# Changes to a nanobody designed against a Chlamydomonadales peptidylprolyl isomerase

Target, peptidylprolyl isomerase from Chlamydomonadales: MALLQTRSVVARCSTAARRAAPARLLSVRTYAADGLTTSKSGLQWKDVEEGTGPAPAKGSTIRCHYNGRLTNGTVFDSSYQRGRPLSFQIGVGQVIKGWDMGILGAEDIPPMKEGGKRLLVIPPELGYGARGAGGVIPPNATLEFDVELLGRK

Starting nanobody (VHH), numbered sequentially: EVQLVESGGGLVRAGGSLRLSCAASLRSSDIDIFATGWFRQDPGKEREFVAAIFSSSGITSYPDSVKGRFTISKDNARNAVYLQMNNLKPEDTAVYYCAVIELFVGGRESYAYWGQGTQVTVSS

Predicted complex (target, then binder):
């Protein structure tokens, strides 16, 4: 499948409109998130601010602030608006895979550090998949999150 | 933990209206409700999504079958969520359940707590 990546997304080639296959990646590119790194799993990330504290340990309870957006820019949820960070166990599947991988890290994704801010663009396979989430997240949704790692609880 | 109590169901003629209420009772102040939804179920059928509202943004969602007729809203002071059902049809007859999401980014099961249900019957 690497072949597809080298050929057709080029659709920009005078013939851009003729190659619709890259459309799913285009929505990510059109958001003002230049400098995204794409991991092998398809998770995209960008450090907006690198933290100065420690990286979280797998299984620890951590606190995060976040904004959650759909690819059209609509913010559907925000811990900042609630005025209280989210607390959860990291790395144990308590949250969607994209959060576990994007915060704790993966082979090709460095872990966040406390005090850091990271943009995550989570493909459906690492989010809520084809089912979505009970009417609140549509099927096959790519999710964007601003994540601020506050620390351990 | 969250306990949910639905009320406001009953018998109504086609074309009529009902307002359902979902009152949340929290045993701990550590629990945040991220979203509340309404579902309905006829005997022998699968549960059907009816409406949802995000707690922080207030964004709502409806399937086409009820869009324009049903409105979900919330009252933060009363810790309650409402479903206004207008222009009711016999096919809206069902047991209506409210449910909440405690941890939005949580695994595959988004709705963690469910009420016991309230019957809505729409007669011709």
């Amino acid at each position: 499948m690497a072949l597809l990546q080298t050929r057709s997304v080029v659709a920009r080639c005078s013939t851009a409109a003729r190659r619709a296959a890259p459309a799913r990646l285009l929505s990510v590119r059109t958001y003002a998130a230049d400098g995204l790194t794409t991991s092998k799993s398809g998770l995209q990330w960008k450090d907006v601010e690198e933290g100065t504290g420690p990286a979280p340990a797998k299984g620890s309870t951590i606190r995060c602030h976040y904004n959650g957006r759909l690819t059209n820019g609509t913010v559907f949820d925000s811990s900042y608006q609630r005025g209280r960070p989210l607390s959860f166990q990291i790395g144990v599947g308590q949250v969607i895979k994209g959060w576990d991988m994007g915060i704790l890290g993966a082979e090709d994704i460095p872990p966040m550090k406390e005090g850091g801010k990271r943009l995550l663009v989570i493909p459906p396979e690492l989010g809520y998949g084809a089912r979505g989430a009970g009417g609140v997240i549509p099927p096959n949704a790519t999710l964007e999150f601003d994540v601020e790692l506050l620390g351990r609880k | 933990e969250v306990q949910l109590v639905e009320s406001g169901g009953g018998l109504v003629r086609a074309g009529g209206s009902l307002r359902l209420s979902c009152a949340a009772s929290l045993r701990s102040s550590d629990i945040d409700i991220f979203a509340t939804g309404w579902f309905r179920q006829d005997p022998g059928k699968e549960r059907e999504f009816v409406a949802a509202i995000f707690s922080s943004s207030g964004i709502t969602s409806y399937p086409d079958s009820v869009k324009g007729r049903f409105t979900i809203s919330k009252d933060n002071a009363r810790n309650a969520v409402y479903l206004q059902m207008n222009n009711l049809k016999p096919e809206d007859t069902a047991v209506y359940y409210c449910a909440v999401i405690e941890l939005f980014v949580g695994g595959r099961e988004s709705y963690a707590y469910w009420g016991q249900g309230t019957q809505v019957t729409v007669s011709s």

All structures and changes in binding were predicted computationally, and none was confirmed by measurement.

## 1. F34→K + Y111→F

Binder F34 (CDR1) grazed target D77, while Y111 (CDR3) lay against target G134 and hydrogen-bonded to its backbone. Incorporating F34→K + Y111→F was predicted to reduce affinity greatly. The mutant could not be placed reliably on the target. Removing the tyrosine hydroxyl may have cost a hydrogen bond, and lysine may have been repelled by nearby target arginines.

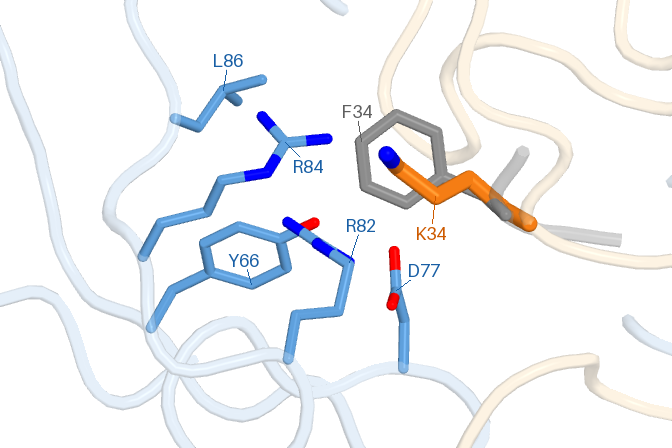
F34→K near target D77, R82 and R84, with the old side chain in gray, the new one in orange and target residues in blue. The close-ups each come from a single predicted structure, whose polar contacts are dashed; only those that persist from model to model count as bonds in the text.

## 2. S56→G + I59→K

In CDR2, S56 hydrogen-bonded to target D77 and the S78 backbone, and I59 rested on target T74. S56→G + I59→K seemed, in the model, to diminish affinity sharply. No dependable pose emerged. Glycine has no hydroxyl and loosens the backbone, while lysine puts charge at a packing site, so either could have been responsible.

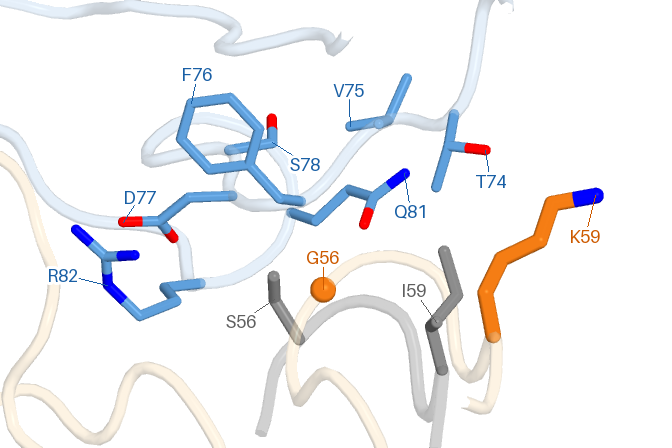
S56→G + I59→K beside target T74, D77 and S78.

## 3. S57→N + L103→F

S57 (CDR2) hydrogen-bonded to the backbone of target F76, and L103 (CDR3) lay against target L86 and Q94. For S57→N + L103→F, weaker affinity was predicted. The binding mode was uncertain, although crowding by either larger side chain was plausible. The starting design remained the current lead.

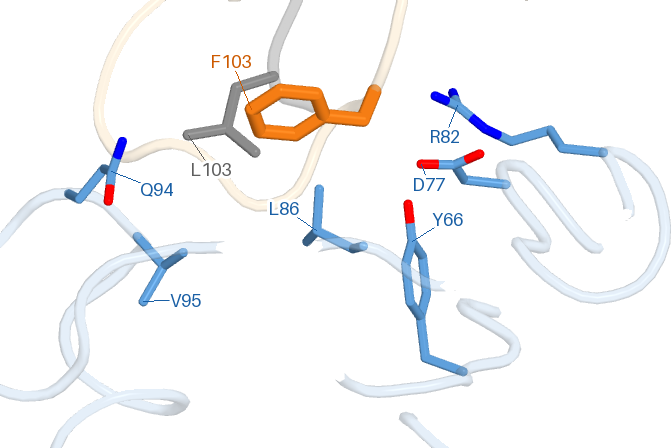
L103→F near target L86, Q94 and V95.

## 4. F54→W + S56→V

F54 (CDR2) contacted target F76 and V136, and S56 hydrogen-bonded to target D77 and S78. Incorporating F54→W + S56→V boosted predicted affinity, and this mutant became the current lead. W54 reached target I137 as well, while V56 traded the hydrogen bonds for packing against target Q81 and R82. Greater nonpolar burial probably helped, although neither change was tested alone.

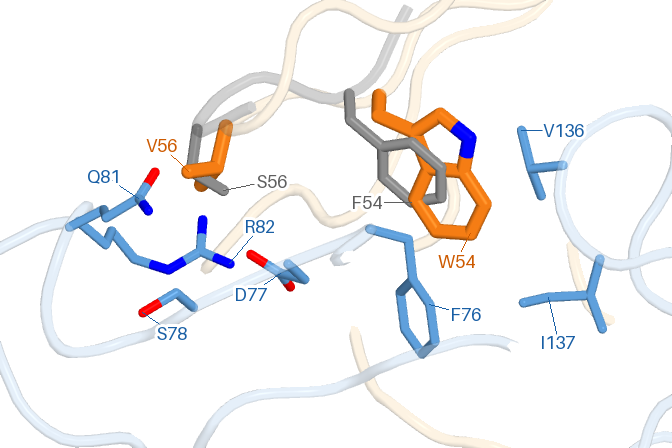
F54→W + S56→V among target F76, Q81, R82, V136 and I137.

## 5. F34→L + S55→D

In the current lead, F34 only brushed target Y66, D77 and R82, and S55 (CDR2) had no persistent partner. F34→L + S55→D seemed to enhance computed affinity, and both were carried forward. L34 settled against target F76 and D77, D55 formed a salt bridge with target R82, and binder V56 gained contact with target D77. Closer packing, charge pairing or both could explain the gain.

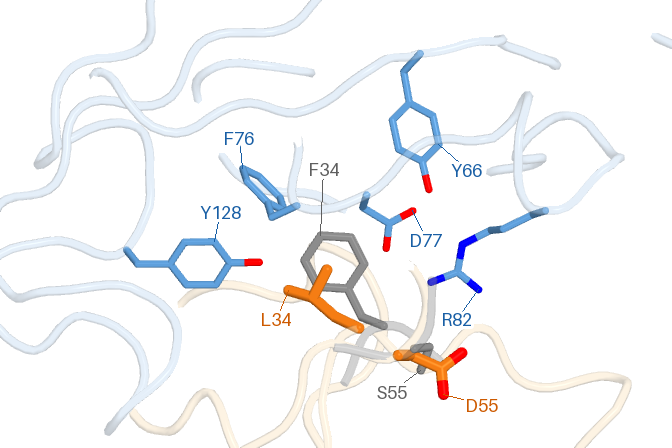
F34→L + S55→D near target F76, D77 and R82.

## 6. R108→S + S110→D

In CDR3, the backbone of R108 hydrogen-bonded to target R131, and S110 lay against target A133. R108→S + S110→D weakened predicted affinity and was not retained. S108 preserved the backbone bond. D110 kept the A133 contact and added a salt bridge with target R131 and a hydrogen bond to the G134 backbone, but binder E109 lost its own bridge to R131. The new carboxylate may therefore have merely displaced an existing one.

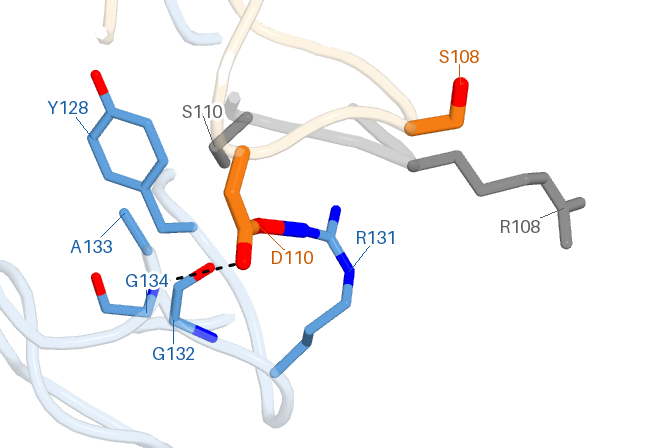
R108→S + S110→D beside target R131, A133 and G134.

## 7. D32→N

D32 (CDR1) formed salt bridges with target R82 and R84. Incorporating D32→N was predicted to boost affinity substantially, making this mutant the current lead. N32 hydrogen-bonded to target R84 and packed against R82 and L86. Binder D30 gained a salt bridge with target K153, and W54 gained contact with target D77 and a hydrogen bond to the V136 backbone, while binder I33 and L34 lost contacts. A neutral amide is cheaper to bury than a carboxylate, which may have let the loops settle more favorably.

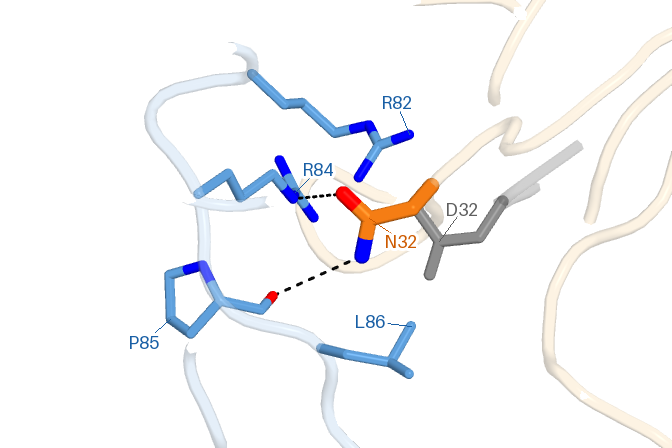
D32→N beside target R82, R84 and L86.

## 8. I33→V + Y111→H

I33 (CDR1) skimmed target R82, and Y111 packed against and hydrogen-bonded to target G134. I33→V + Y111→H seemed to diminish modelled affinity markedly. The V33 backbone hydrogen-bonded to target R82, but H111 left G134 and only grazed target Y128. Despite new packing elsewhere, binder W54 lost target D77 and I137, and the D30 salt bridge disappeared. Histidine was possibly too short to replace tyrosine.

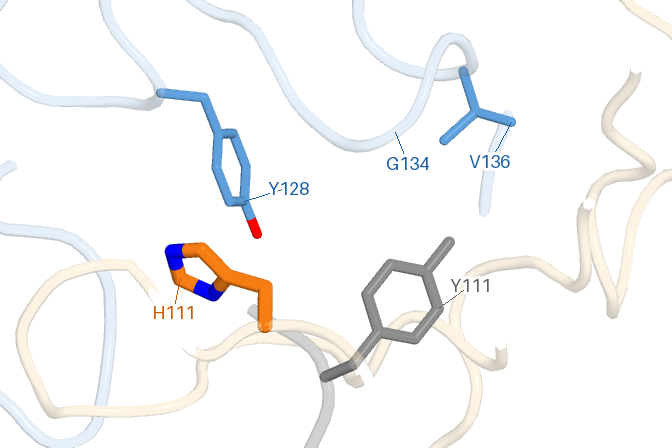
Y111→H near target Y128, G134 and V136.

## 9. N32→S + A35→P

N32 engaged target R82, R84 and L86, whereas A35 (CDR1) made only marginal contact with target V136. For N32→S + A35→P, much weaker affinity was predicted. The model found no convincing pose. Serine may have lacked the reach of asparagine, and proline may have distorted the backbone at the end of CDR1.

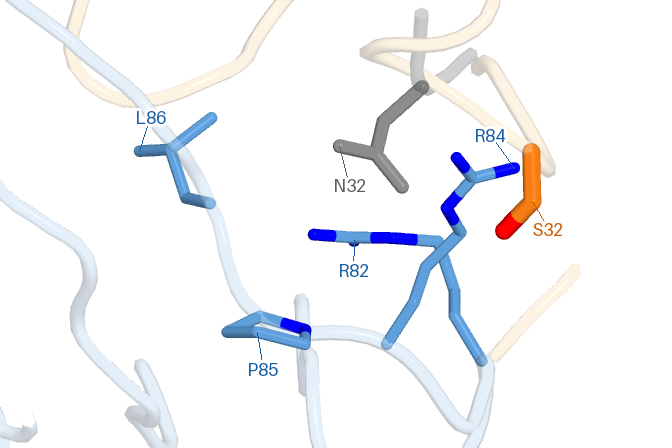
N32→S beside target R82, R84 and L86.

## 10. S57→T + I101→V

S57 touched target F76 and hydrogen-bonded to its backbone, and I101 (CDR3) brushed target V136. Incorporating S57→T + I101→V reduced predicted affinity considerably. T57 kept the packing but lost the hydrogen bond, and V101 contacted target A133. CDR1 gained contacts, but binder W54 lost its hydrogen bond to target V136 and L103 left target L86. Threonine's added methyl may have misaligned the hydroxyl, although the change at 101 could also have contributed.

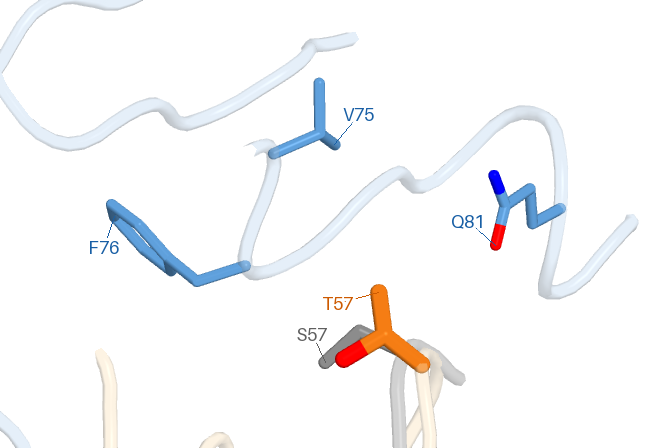
S57→T near target V75, F76 and Q81.

## 11. F104→Y + Y111→W

F104 (CDR3) by now occupied a pocket formed by target Y66, F76, L86, W99 and F145, with a main-chain hydrogen bond to target I96. Y111 lay on target G134. F104→Y + Y111→W seemed to diminish computed affinity severely. W111 preserved the G134 contacts and added target V136, but Y104 retained only L86, and binder W54 lost its hydrogen bond. The largely nonpolar pocket probably accommodated the added hydroxyl poorly.

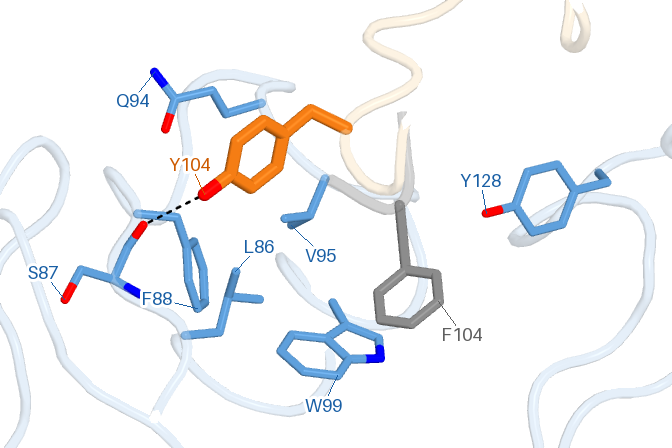
F104→Y near target L86, F88 and W99.

## 12. F104→Y + S110→V

F104 filled the target's aromatic pocket, while S110 lightly touched target Y128 and A133. For F104→Y + S110→V, affinity was predicted to weaken greatly. V110 packed against target A133, but Y104 again kept only L86. The binder shifted, and its D30, N32 and W54 lost contacts. The same loss of pocket contacts alongside a different second change pointed to Y104 as the likely cause.

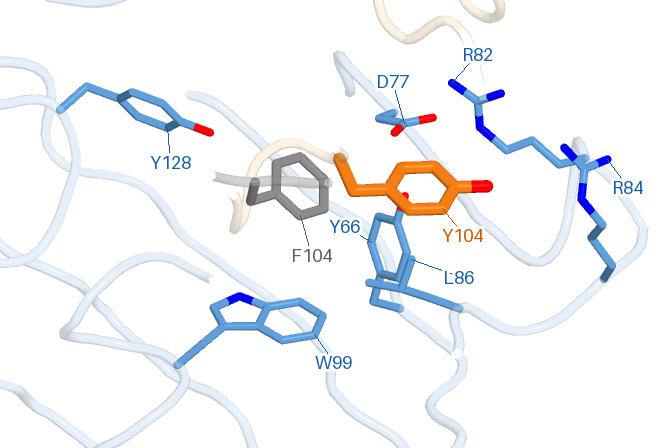
F104→Y near target Y66, L86 and W99.

## 13. I31→D + W54→E

I31 (CDR1) grazed target R84. W54 packed against target F76, D77, V136 and I137 and hydrogen-bonded to the V136 backbone. Incorporating I31→D + W54→E was predicted to reduce affinity steeply. No reliable complex was obtained. Glutamate would replace a broad ring with a negative charge beside target D77 and a hydrophobic patch, a plausible cause, though D31 could not be excluded.

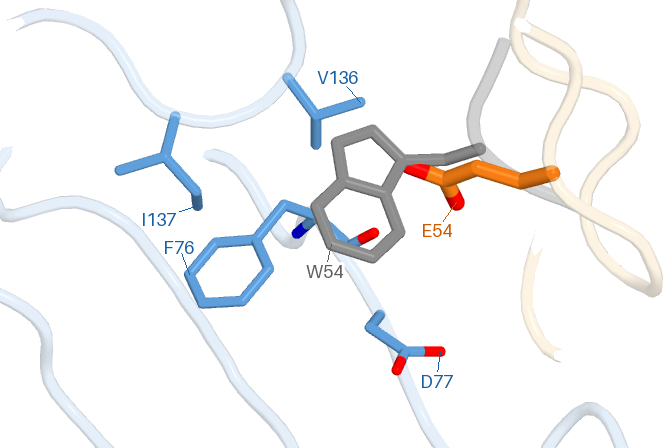
W54→E among target F76, D77, V136 and I137.

## 14. F104→L

The ring of F104 contacted target Y66, F76, L86, W99 and F145. F104→L seemed to diminish predicted affinity strongly. L104 stayed in the pocket and kept the backbone bond to target I96, but lost F76. Binder L103 also lost target F88, and V105 lost its hydrogen bond to target Y128. This single change suggested that hydrophobicity was insufficient without the size and flat shape of a phenyl ring.

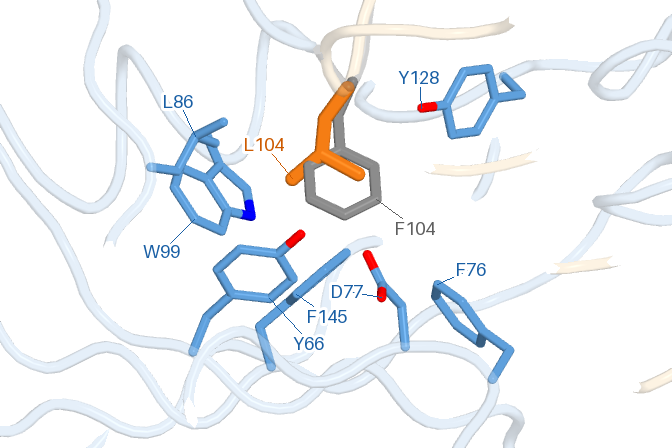
F104→L among target Y66, F76, L86, W99 and F145.

## 15. V56→L + Y111→Q

V56 rested against target Q81 and R82, and Y111 against target G134. For V56→L + Y111→Q, far weaker affinity was predicted. L56 contacted target D77, S78 and R82, while Q111 found no lasting partner. As in mutant 8, binder D30 and W54 lost contacts while other CDR1 residues gained some. The shared pattern suggested that a large aromatic residue at 111 helped position the binder.

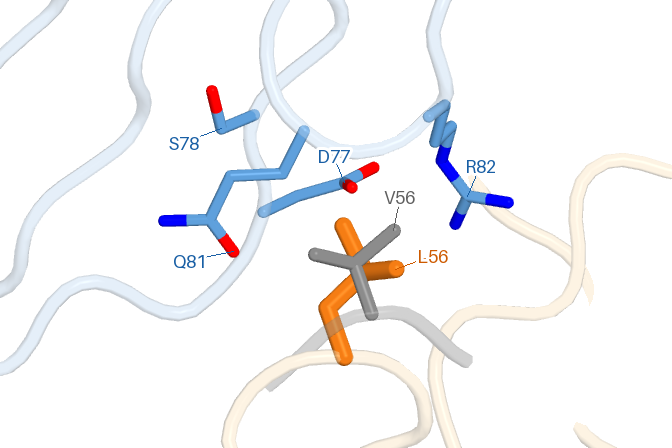
V56→L beside target D77, S78, Q81 and R82.

## 16. W54→Y + F104→H

W54 spanned target F76, D77, V136 and I137, and F104 sat in the aromatic pocket. Incorporating W54→Y + F104→H greatly reduced modelled affinity. Y54 kept F76 and V136, including the hydrogen bond, but H104 lost the pocket and merely grazed target Y128. The binder moved, losing the S57 hydrogen bond and the D30 salt bridge. The smaller, polar imidazole probably suited the pocket poorly, and reduced coverage at 54 may have added to the loss.

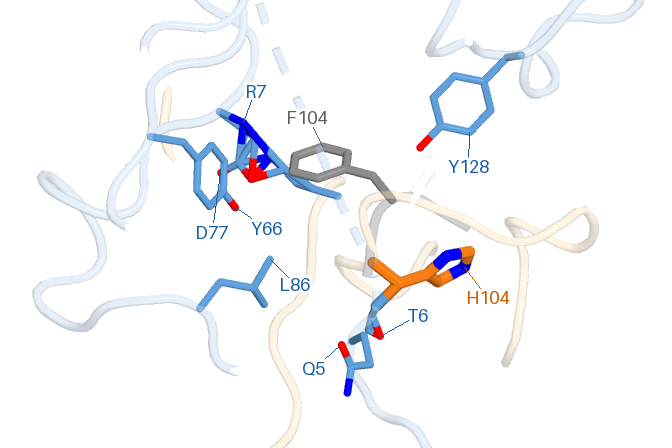
F104→H near target Y66, D77, L86 and Y128.

## Final design and preferences of the target

Mutant 7 was the best design overall. It carried D32→N + F34→L + F54→W + S55→D + S56→V and was predicted to bind far better than the starting nanobody, with a confidently modelled interface.

Final sequence: EVQLVESGGGLVRAGGSLRLSCAASLRSSDINILATGWFRQDPGKEREFVAAIWDVSGITSYPDSVKGRFTISKDNARNAVYLQMNNLKPEDTAVYYCAVIELFVGGRESYAYWGQGTQVTVSS

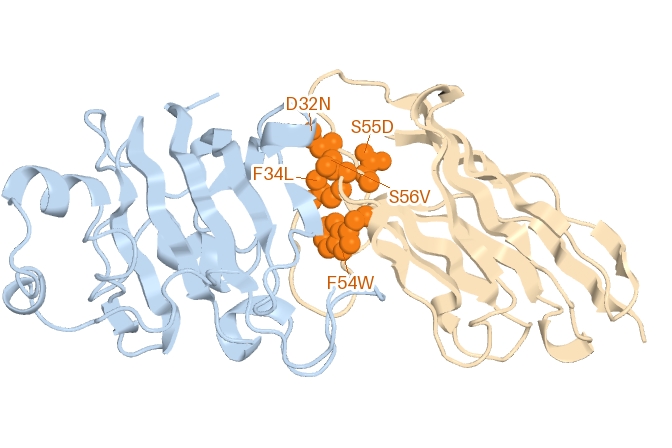
The final complex, with the target in pale blue, the binder in pale orange and side chains differing from the start as orange spheres.

The predictions favored phenylalanine at binder position 104, filling the pocket of target Y66, F76, L86, W99 and F145, with L103 packed alongside. They also favored neutral asparagine at 32 against target R82, R84 and L86. Evidence from paired changes supported tryptophan at 54 across target F76, V136 and I137, valine at 56, serine at 57 for the F76 backbone, and tyrosine at 111 on G134. L34 and D55 helped as a pair, although their new contacts did not persist in the final model.

The predictions argued against leucine at 104 and, less directly, against tyrosine or histidine there, a negative charge at 54, and smaller polar residues at 111. Extra salt bridges did not reliably improve predicted affinity, and the largest gain came from replacing a charge-paired aspartate with its neutral amide.